Student: What surface does this nanobody cover on its target, a DUF1934 domain-containing protein from Bacillus?

Target: MMKNGVPVQIHVHNVIQQGDDQNVIEFWTTGYYSTKDGATYIQYEEEHDFGHVKSLLKWTENELYIMRSGAVKMRQRFIEQQQTISNYETQYGTFRLATLTKSLGISTNQTDNRGTLKVHYDLNIGEEKHVHTLTIEYKEEQS

Starting nanobody: EVQLVESGGGVVQPGGSLRLSCVASRIDVIRIGMAWYRQTPGNQRDWLATIGIYNLTFYADSVKGRFTVSRDNAKNTVYLQMNSLRPEDTALYYCRDERYGYWGQGTLVTVSS

Tutor: It covers several strands and adjoining loops, where aromatic and aliphatic side chains lie among acidic and polar ones. Every structure and outcome here reflects a computed view of the interface, not a laboratory measurement. Numbering runs sequentially along each chain, with no antibody scheme, and each variant builds on the current lead, the best design so far.

Student: In the binder's CDR1, I30 rests on target N23 and hydrogen-bonds to it through the backbone. Is predicted binding lower or higher after I30K?

Tutor: Neither; essentially the same, so the starting design stays. The pose shifts and lysine finds no steady partner, which suggests the N23 contact is dispensable here.

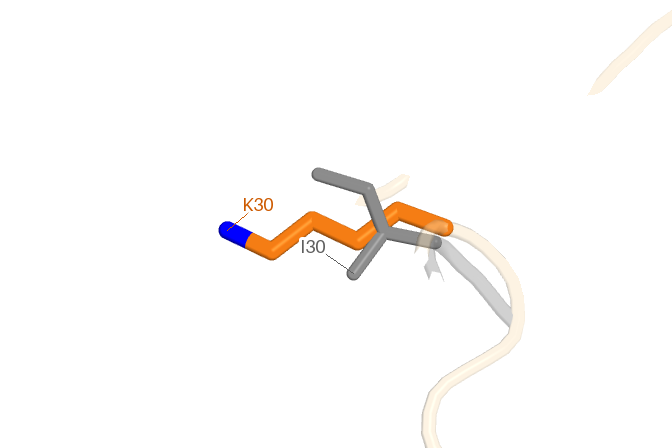
The I30K site, with no target residue close enough to draw; close-ups show old side chains in gray, new ones in orange and target residues in blue. Each close-up shows one of several predicted models, with close polar atoms joined by dashes; a bond that most other predictions lack is treated as absent in the text.

Student: Y100 in CDR3 lies against target E47. Is modelled binding preserved, improved or reduced following Y100H?

Tutor: Preserved, and the edit is not kept. Histidine makes no lasting contact, but in the shifted pose binder I53 reaches target H48 and binder Y54 reaches target I25, perhaps compensating.

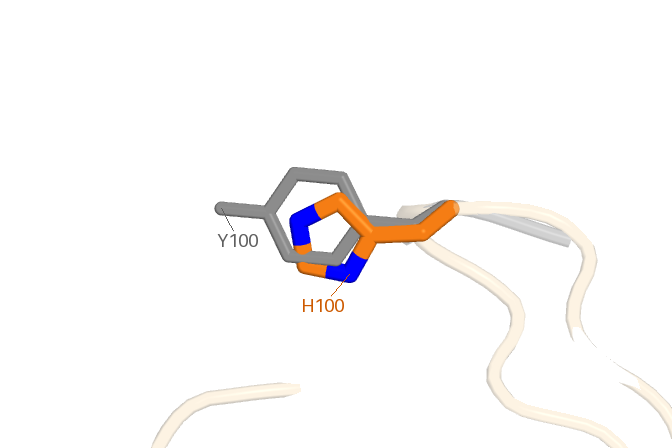
The Y100H site, with no target residue near enough to show.

Student: Binder I32 grazes target D49, G33 hydrogen-bonds to that aspartate, and L56 in CDR2 sits on target F95 and I125. Is predicted binding better after I32L/G33R/L56F, or not?

Tutor: It's far worse, with no reliable pose. Arginine may not fit where glycine approached so closely, but any of the three edits could be responsible.

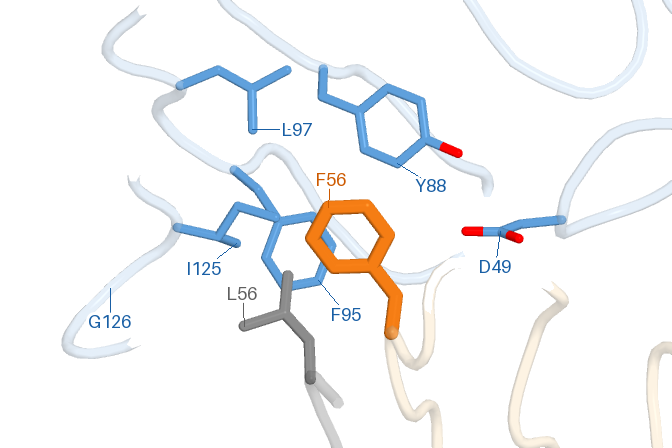
L56F with target D49, Y88, F95, L97 and I125.

Student: F58 in CDR2 contacts target Y92 and F95. What's your verdict on F58L: a help, a hindrance or neither?

Tutor: A large predicted help, and it becomes the current lead. Leucine touches target F50 and F95. The binder resettles, with I53 replacing G33 as backbone partner to the backbone of target D49. The smaller, still hydrophobic side chain probably fits more easily among these rings.

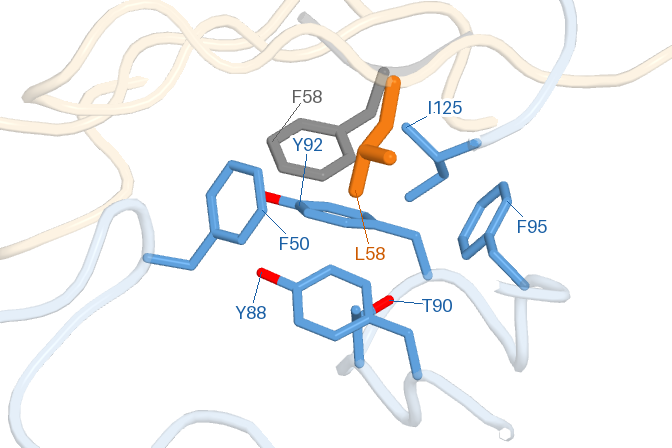
F58L with target F50, Y88, Y92 and F95.

Student: In CDR2, G52 skims target D49 and F50, I53 contacts target H48 and D49, and the N55 backbone bonds to D49. Would G52M/I53T/N55G bind better or worse than the current lead?

Tutor: Worse, by prediction, so it is dropped. Methionine lies against target H48, D49, F50 and Y88, and threonine hydrogen-bonds to D49. However, binder T50 loses its hold on target Y92, which may outweigh those gains.

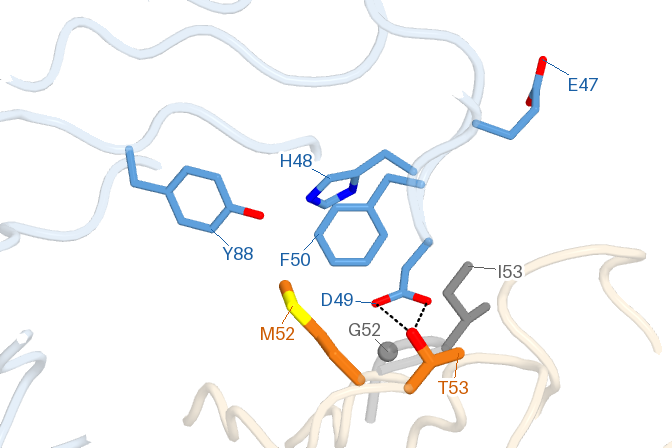
I53T and G52M with target H48, D49, F50 and Y88.

Student: Binder I32 now has no steady partner, while G52 and N55 sit by target D49 as before. Does I32V/G52E/N55G bind less well than the current lead?

Tutor: No, it is predicted to bind better, and all three edits carry forward. Glutamate leans on target Y88 and hydrogen-bonds to it, G55 brushes target I16 and I25, and V32 stays unengaged. As the pose shifts, binder Y54 reaches target E46 and R68. A carboxylate suits a tyrosine hydroxyl, so E52 plausibly contributes, though its effect isn't isolated.

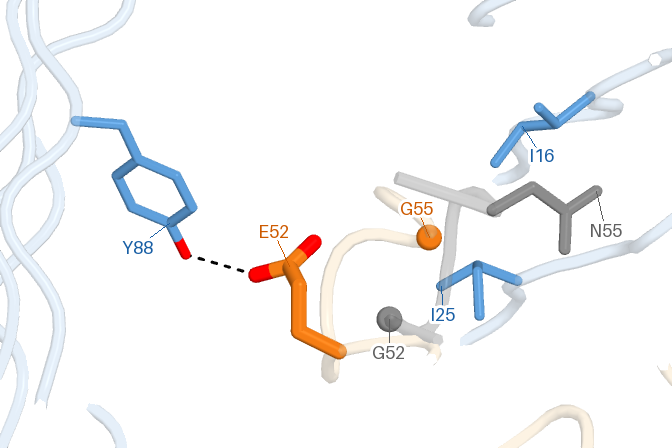
N55G and G52E with target I16, I25 and Y88.

Student: Now binder I30 touches target V24, I53 touches target H48 and F50, and T57 hydrogen-bonds to target H130. Is computed binding lower or higher after I30S/I53T/T57K?

Tutor: About the same, so the current lead stands. Serine has no stable contact, threonine bonds to target D49, and lysine lies against target E128. Gains and losses may cancel in the shifted pose.

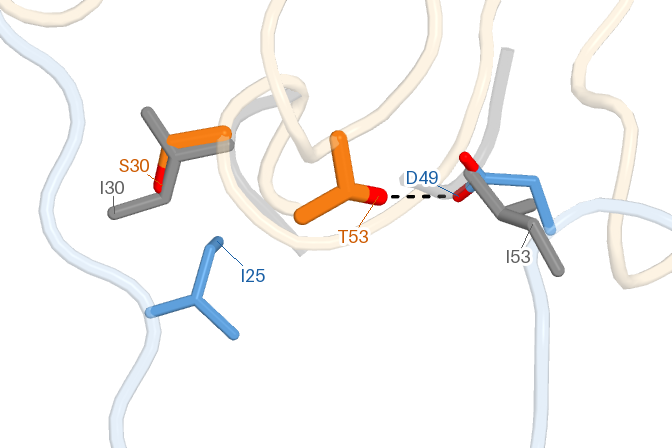
I53T and I30S with target I25 and D49.

Student: Binder E52 bonds to target Y88, L56 nestles among target Y88, L97, L123 and I125, and Y59 meets target E128. Is predicted binding preserved, improved or reduced following E52I/L56V/Y59N?

Tutor: Greatly reduced. Isoleucine touches target F50, Y88 and F95, valine touches target F95, I125 and E128, and asparagine finds nothing steady. Losing the glutamate's hydrogen bond and shortening a well-surrounded leucine are both plausible costs.

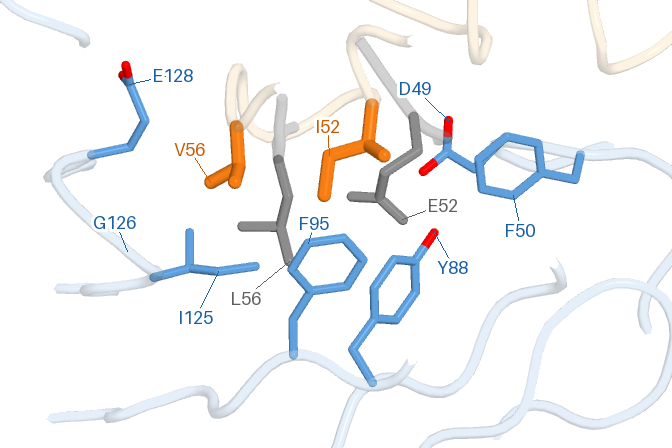
L56V and E52I with target F50, Y88, F95, I125 and E128.

Student: With E52 on target Y88, I53 on target H48 and F50, and L58 on target F95, is binding better after E52G/I53L/L58F, or not?

Tutor: It's predicted to be much worse. Glycine only grazes target D49 and F50, L53 contacts D49, and phenylalanine meets target F50, Y92 and F95. Binder L56 also leaves target Y88 and L97. Two edits reverse changes from earlier improvements, which may explain the drop.

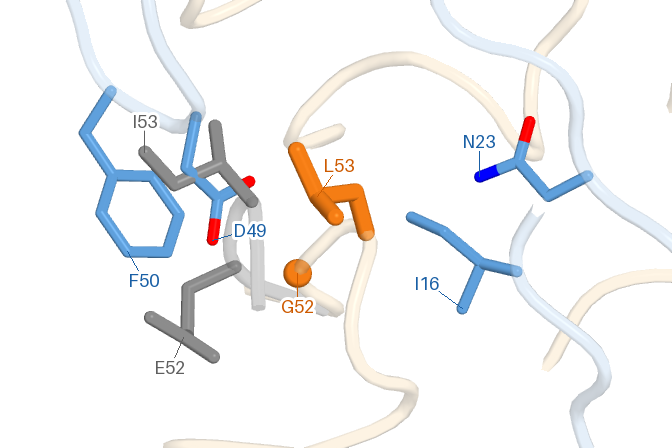
I53L and E52G with target I16, N23, D49 and F50.

Student: Binder G33 has no steady contact in the current lead. Is G33A a help, a hindrance or neither?

Tutor: A large hindrance in the prediction. Alanine gains contact with target D49 and F50, but binder I53 loses F50 and binder L56 loses target L97. With this version of CDR2, the added methyl may compete for room around F50.

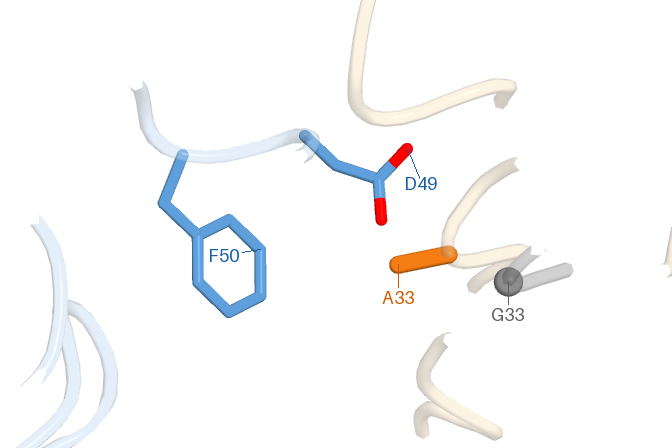
G33A with target D49 and F50.

Student: Binder I30 rests on target V24. Would I30S alone bind better or worse than the current lead?

Tutor: Worse, as modelled. Serine loses that contact, and the salt bridge from binder R96 to target D49 disappears. Replacing I30 was tolerated in the starting design and alongside I53T/T57K, so its value seems to depend on the rest of the binder.

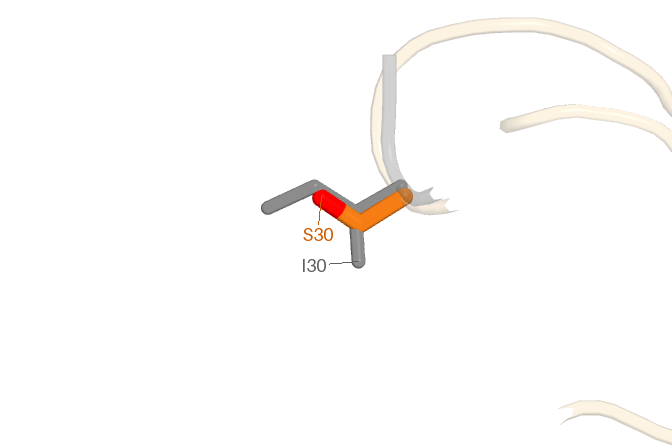
The I30S site, with no target residue within drawing range.

Student: Binder A35 just brushes target Y92. Does the A35T variant bind less well than the current lead?

Tutor: Yes, far less well by prediction. Threonine also just brushes Y92, so its own contacts don't explain this. Binder T50, I53 and L56 each lose some packing, hinting that the branched side chain disturbs how CDR2 sits.

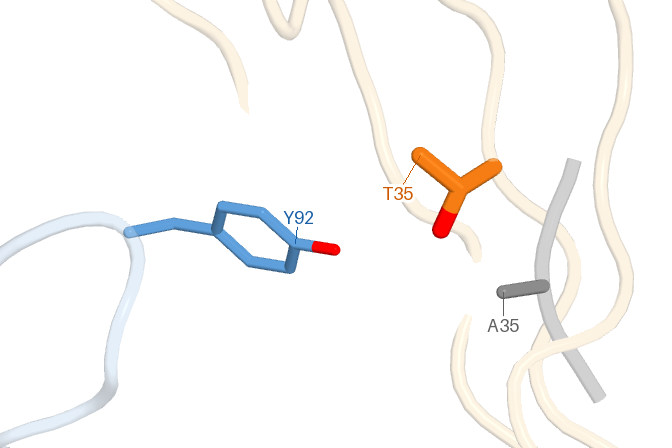
A35T with target Y92.

Student: Binder E52 holds target Y88. In CDR3, R99 touches target H48 and bonds to the backbones of target E47 and D49, while G101 grazes D49. Is expected binding lower or higher after E52K/R99N/G101D?

Tutor: Much lower, and no dependable pose emerges. Removing a positive charge and adding a negative one beside an acidic stretch could hurt, as could losing the glutamate, but these effects can't be separated.

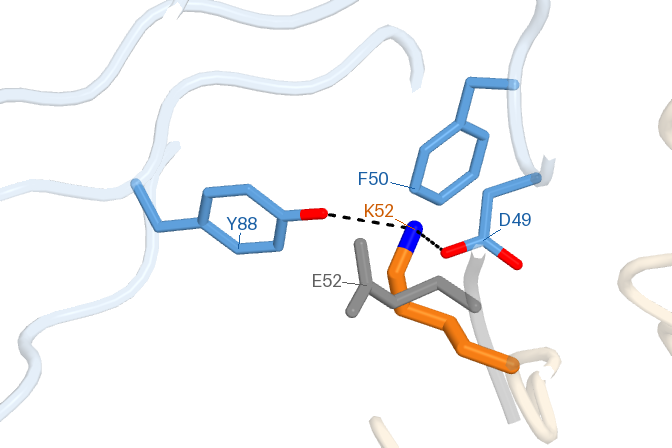
E52K with target D49, F50 and Y88.

Student: Binder R31 lightly touches target E26 and W28, G55 skims target I16 and I25, and L58 sits on target F95. Is predicted binding preserved, improved or reduced following R31N/G55N/L58F?

Tutor: Sharply reduced, with a pose too uncertain to read. Restoring phenylalanine is a reasonable suspect, given what F58L did alone, though the other edits may contribute.

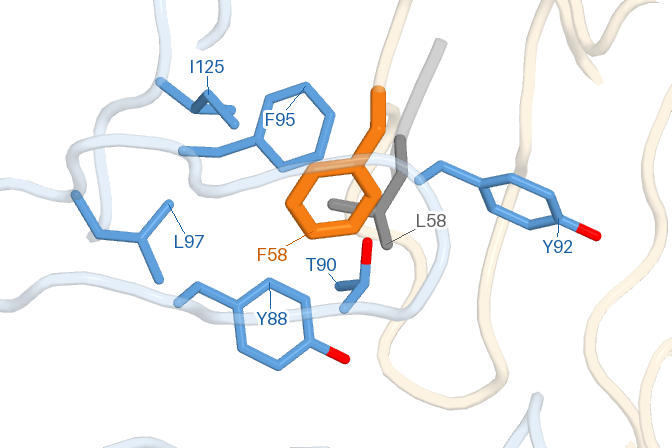
L58F with target Y88, T90, Y92 and F95.

Student: Binder I30 meets target V24, Y54 engages target E46 and R68, and R99 runs along target E47 to D49. Is binding better after I30G/Y54P/R99F, or not?

Tutor: It's computed to be far worse, again without a trustworthy pose. Glycine and proline can alter loop shape, and phenylalanine lacks arginine's side-chain hydrogen bond donors, so all three loops may suffer.

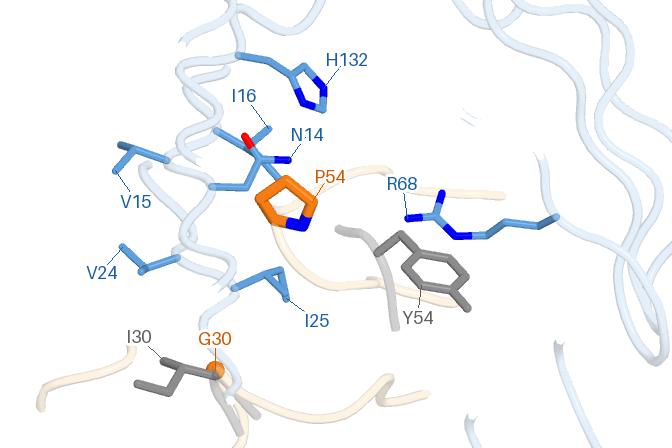
Y54P and I30G with target I16, V24, I25 and R68.

Student: Binder G33 has no steady partner, I53 lies on target H48 and F50, and Y54 contacts target E46 and R68. What's your verdict on G33A/I53S/Y54K?

Tutor: A predicted help, and it becomes the current lead. Alanine settles on target D49 and F50, serine hydrogen-bonds to D49 through backbone and side chain, and lysine lies along target I16 and I25. In the shifted pose binder T50 regains its bond to target Y92, although binder E52 comes close to the like-charged D49. Since G33A alone did badly, its companions matter; perhaps the smaller serine makes room for the methyl.

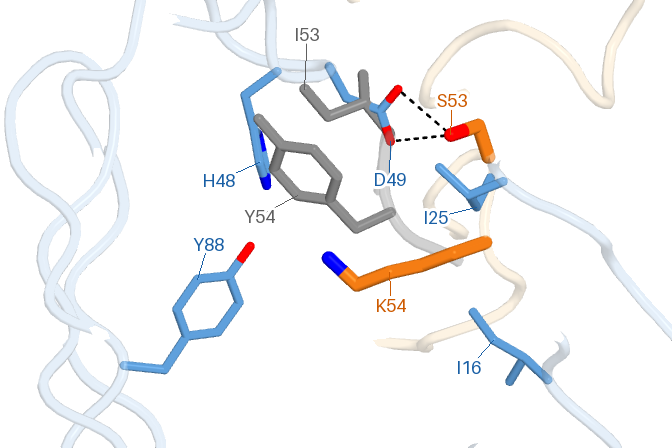
Y54K and I53S with target I16, I25, H48, D49 and Y88.

Student: Binder S53 hydrogen-bonds to target D49. Does the S53T variant bind less well than the current lead?

Tutor: No, it is predicted to bind about as well, and serine stays. Threonine keeps those bonds and adds packing against D49, while binder K54 loses target I16. The shared hydroxyl probably makes the two interchangeable here.

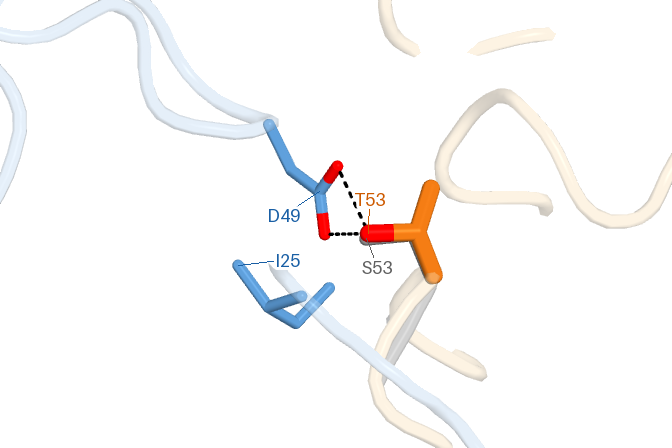
S53T with target I25 and D49.

Student: Which design comes out best overall?

Tutor: The one carrying I32V/G33A/G52E/I53S/Y54K/N55G/F58L. Its interface is confidently modelled, and its predicted binding is far better than the starting design's.

Final nanobody: EVQLVESGGGVVQPGGSLRLSCVASRIDVIRVAMAWYRQTPGNQRDWLATIESKGLTLYADSVKGRFTVSRDNAKNTVYLQMNSLRPEDTALYYCRDERYGYWGQGTLVTVSS

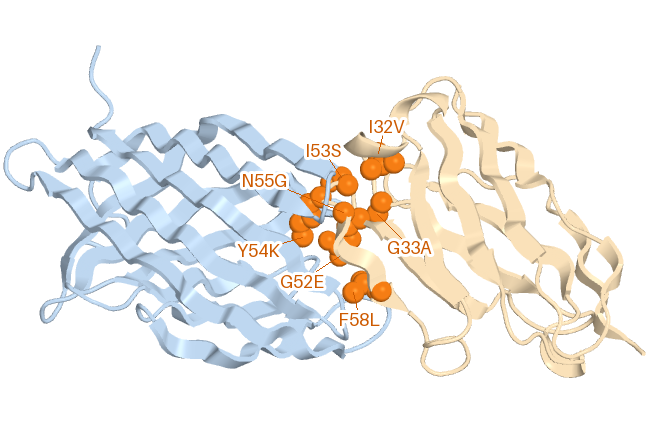
The whole final complex, with the target in pale blue, the binder in pale orange and side chains that differ from the start as orange spheres.

Student: So what does this target want from a binder?

Tutor: The predictions favor an interface carried mainly by CDR2 against target F50, Y88, Y92 and F95. Leucine at binder position 58 has the clearest support, with L56 and framework W47 adding hydrophobic cover. Polar partners accompany that packing: binder E52 bonds to target Y88, binder T50 and E98 to target Y92, and binder T57 to target E128. Beside target D49, they favor a small hydroxyl side chain at 53, together with A33 and K54.

They disfavor phenylalanine at 58, threonine at 35, and alanine at 33 without its accompanying CDR2 edits. Every variant replacing E52, L56 or R99 also fares badly in the predictions, though always with other edits present, so keeping those residues is prudent rather than proven necessary.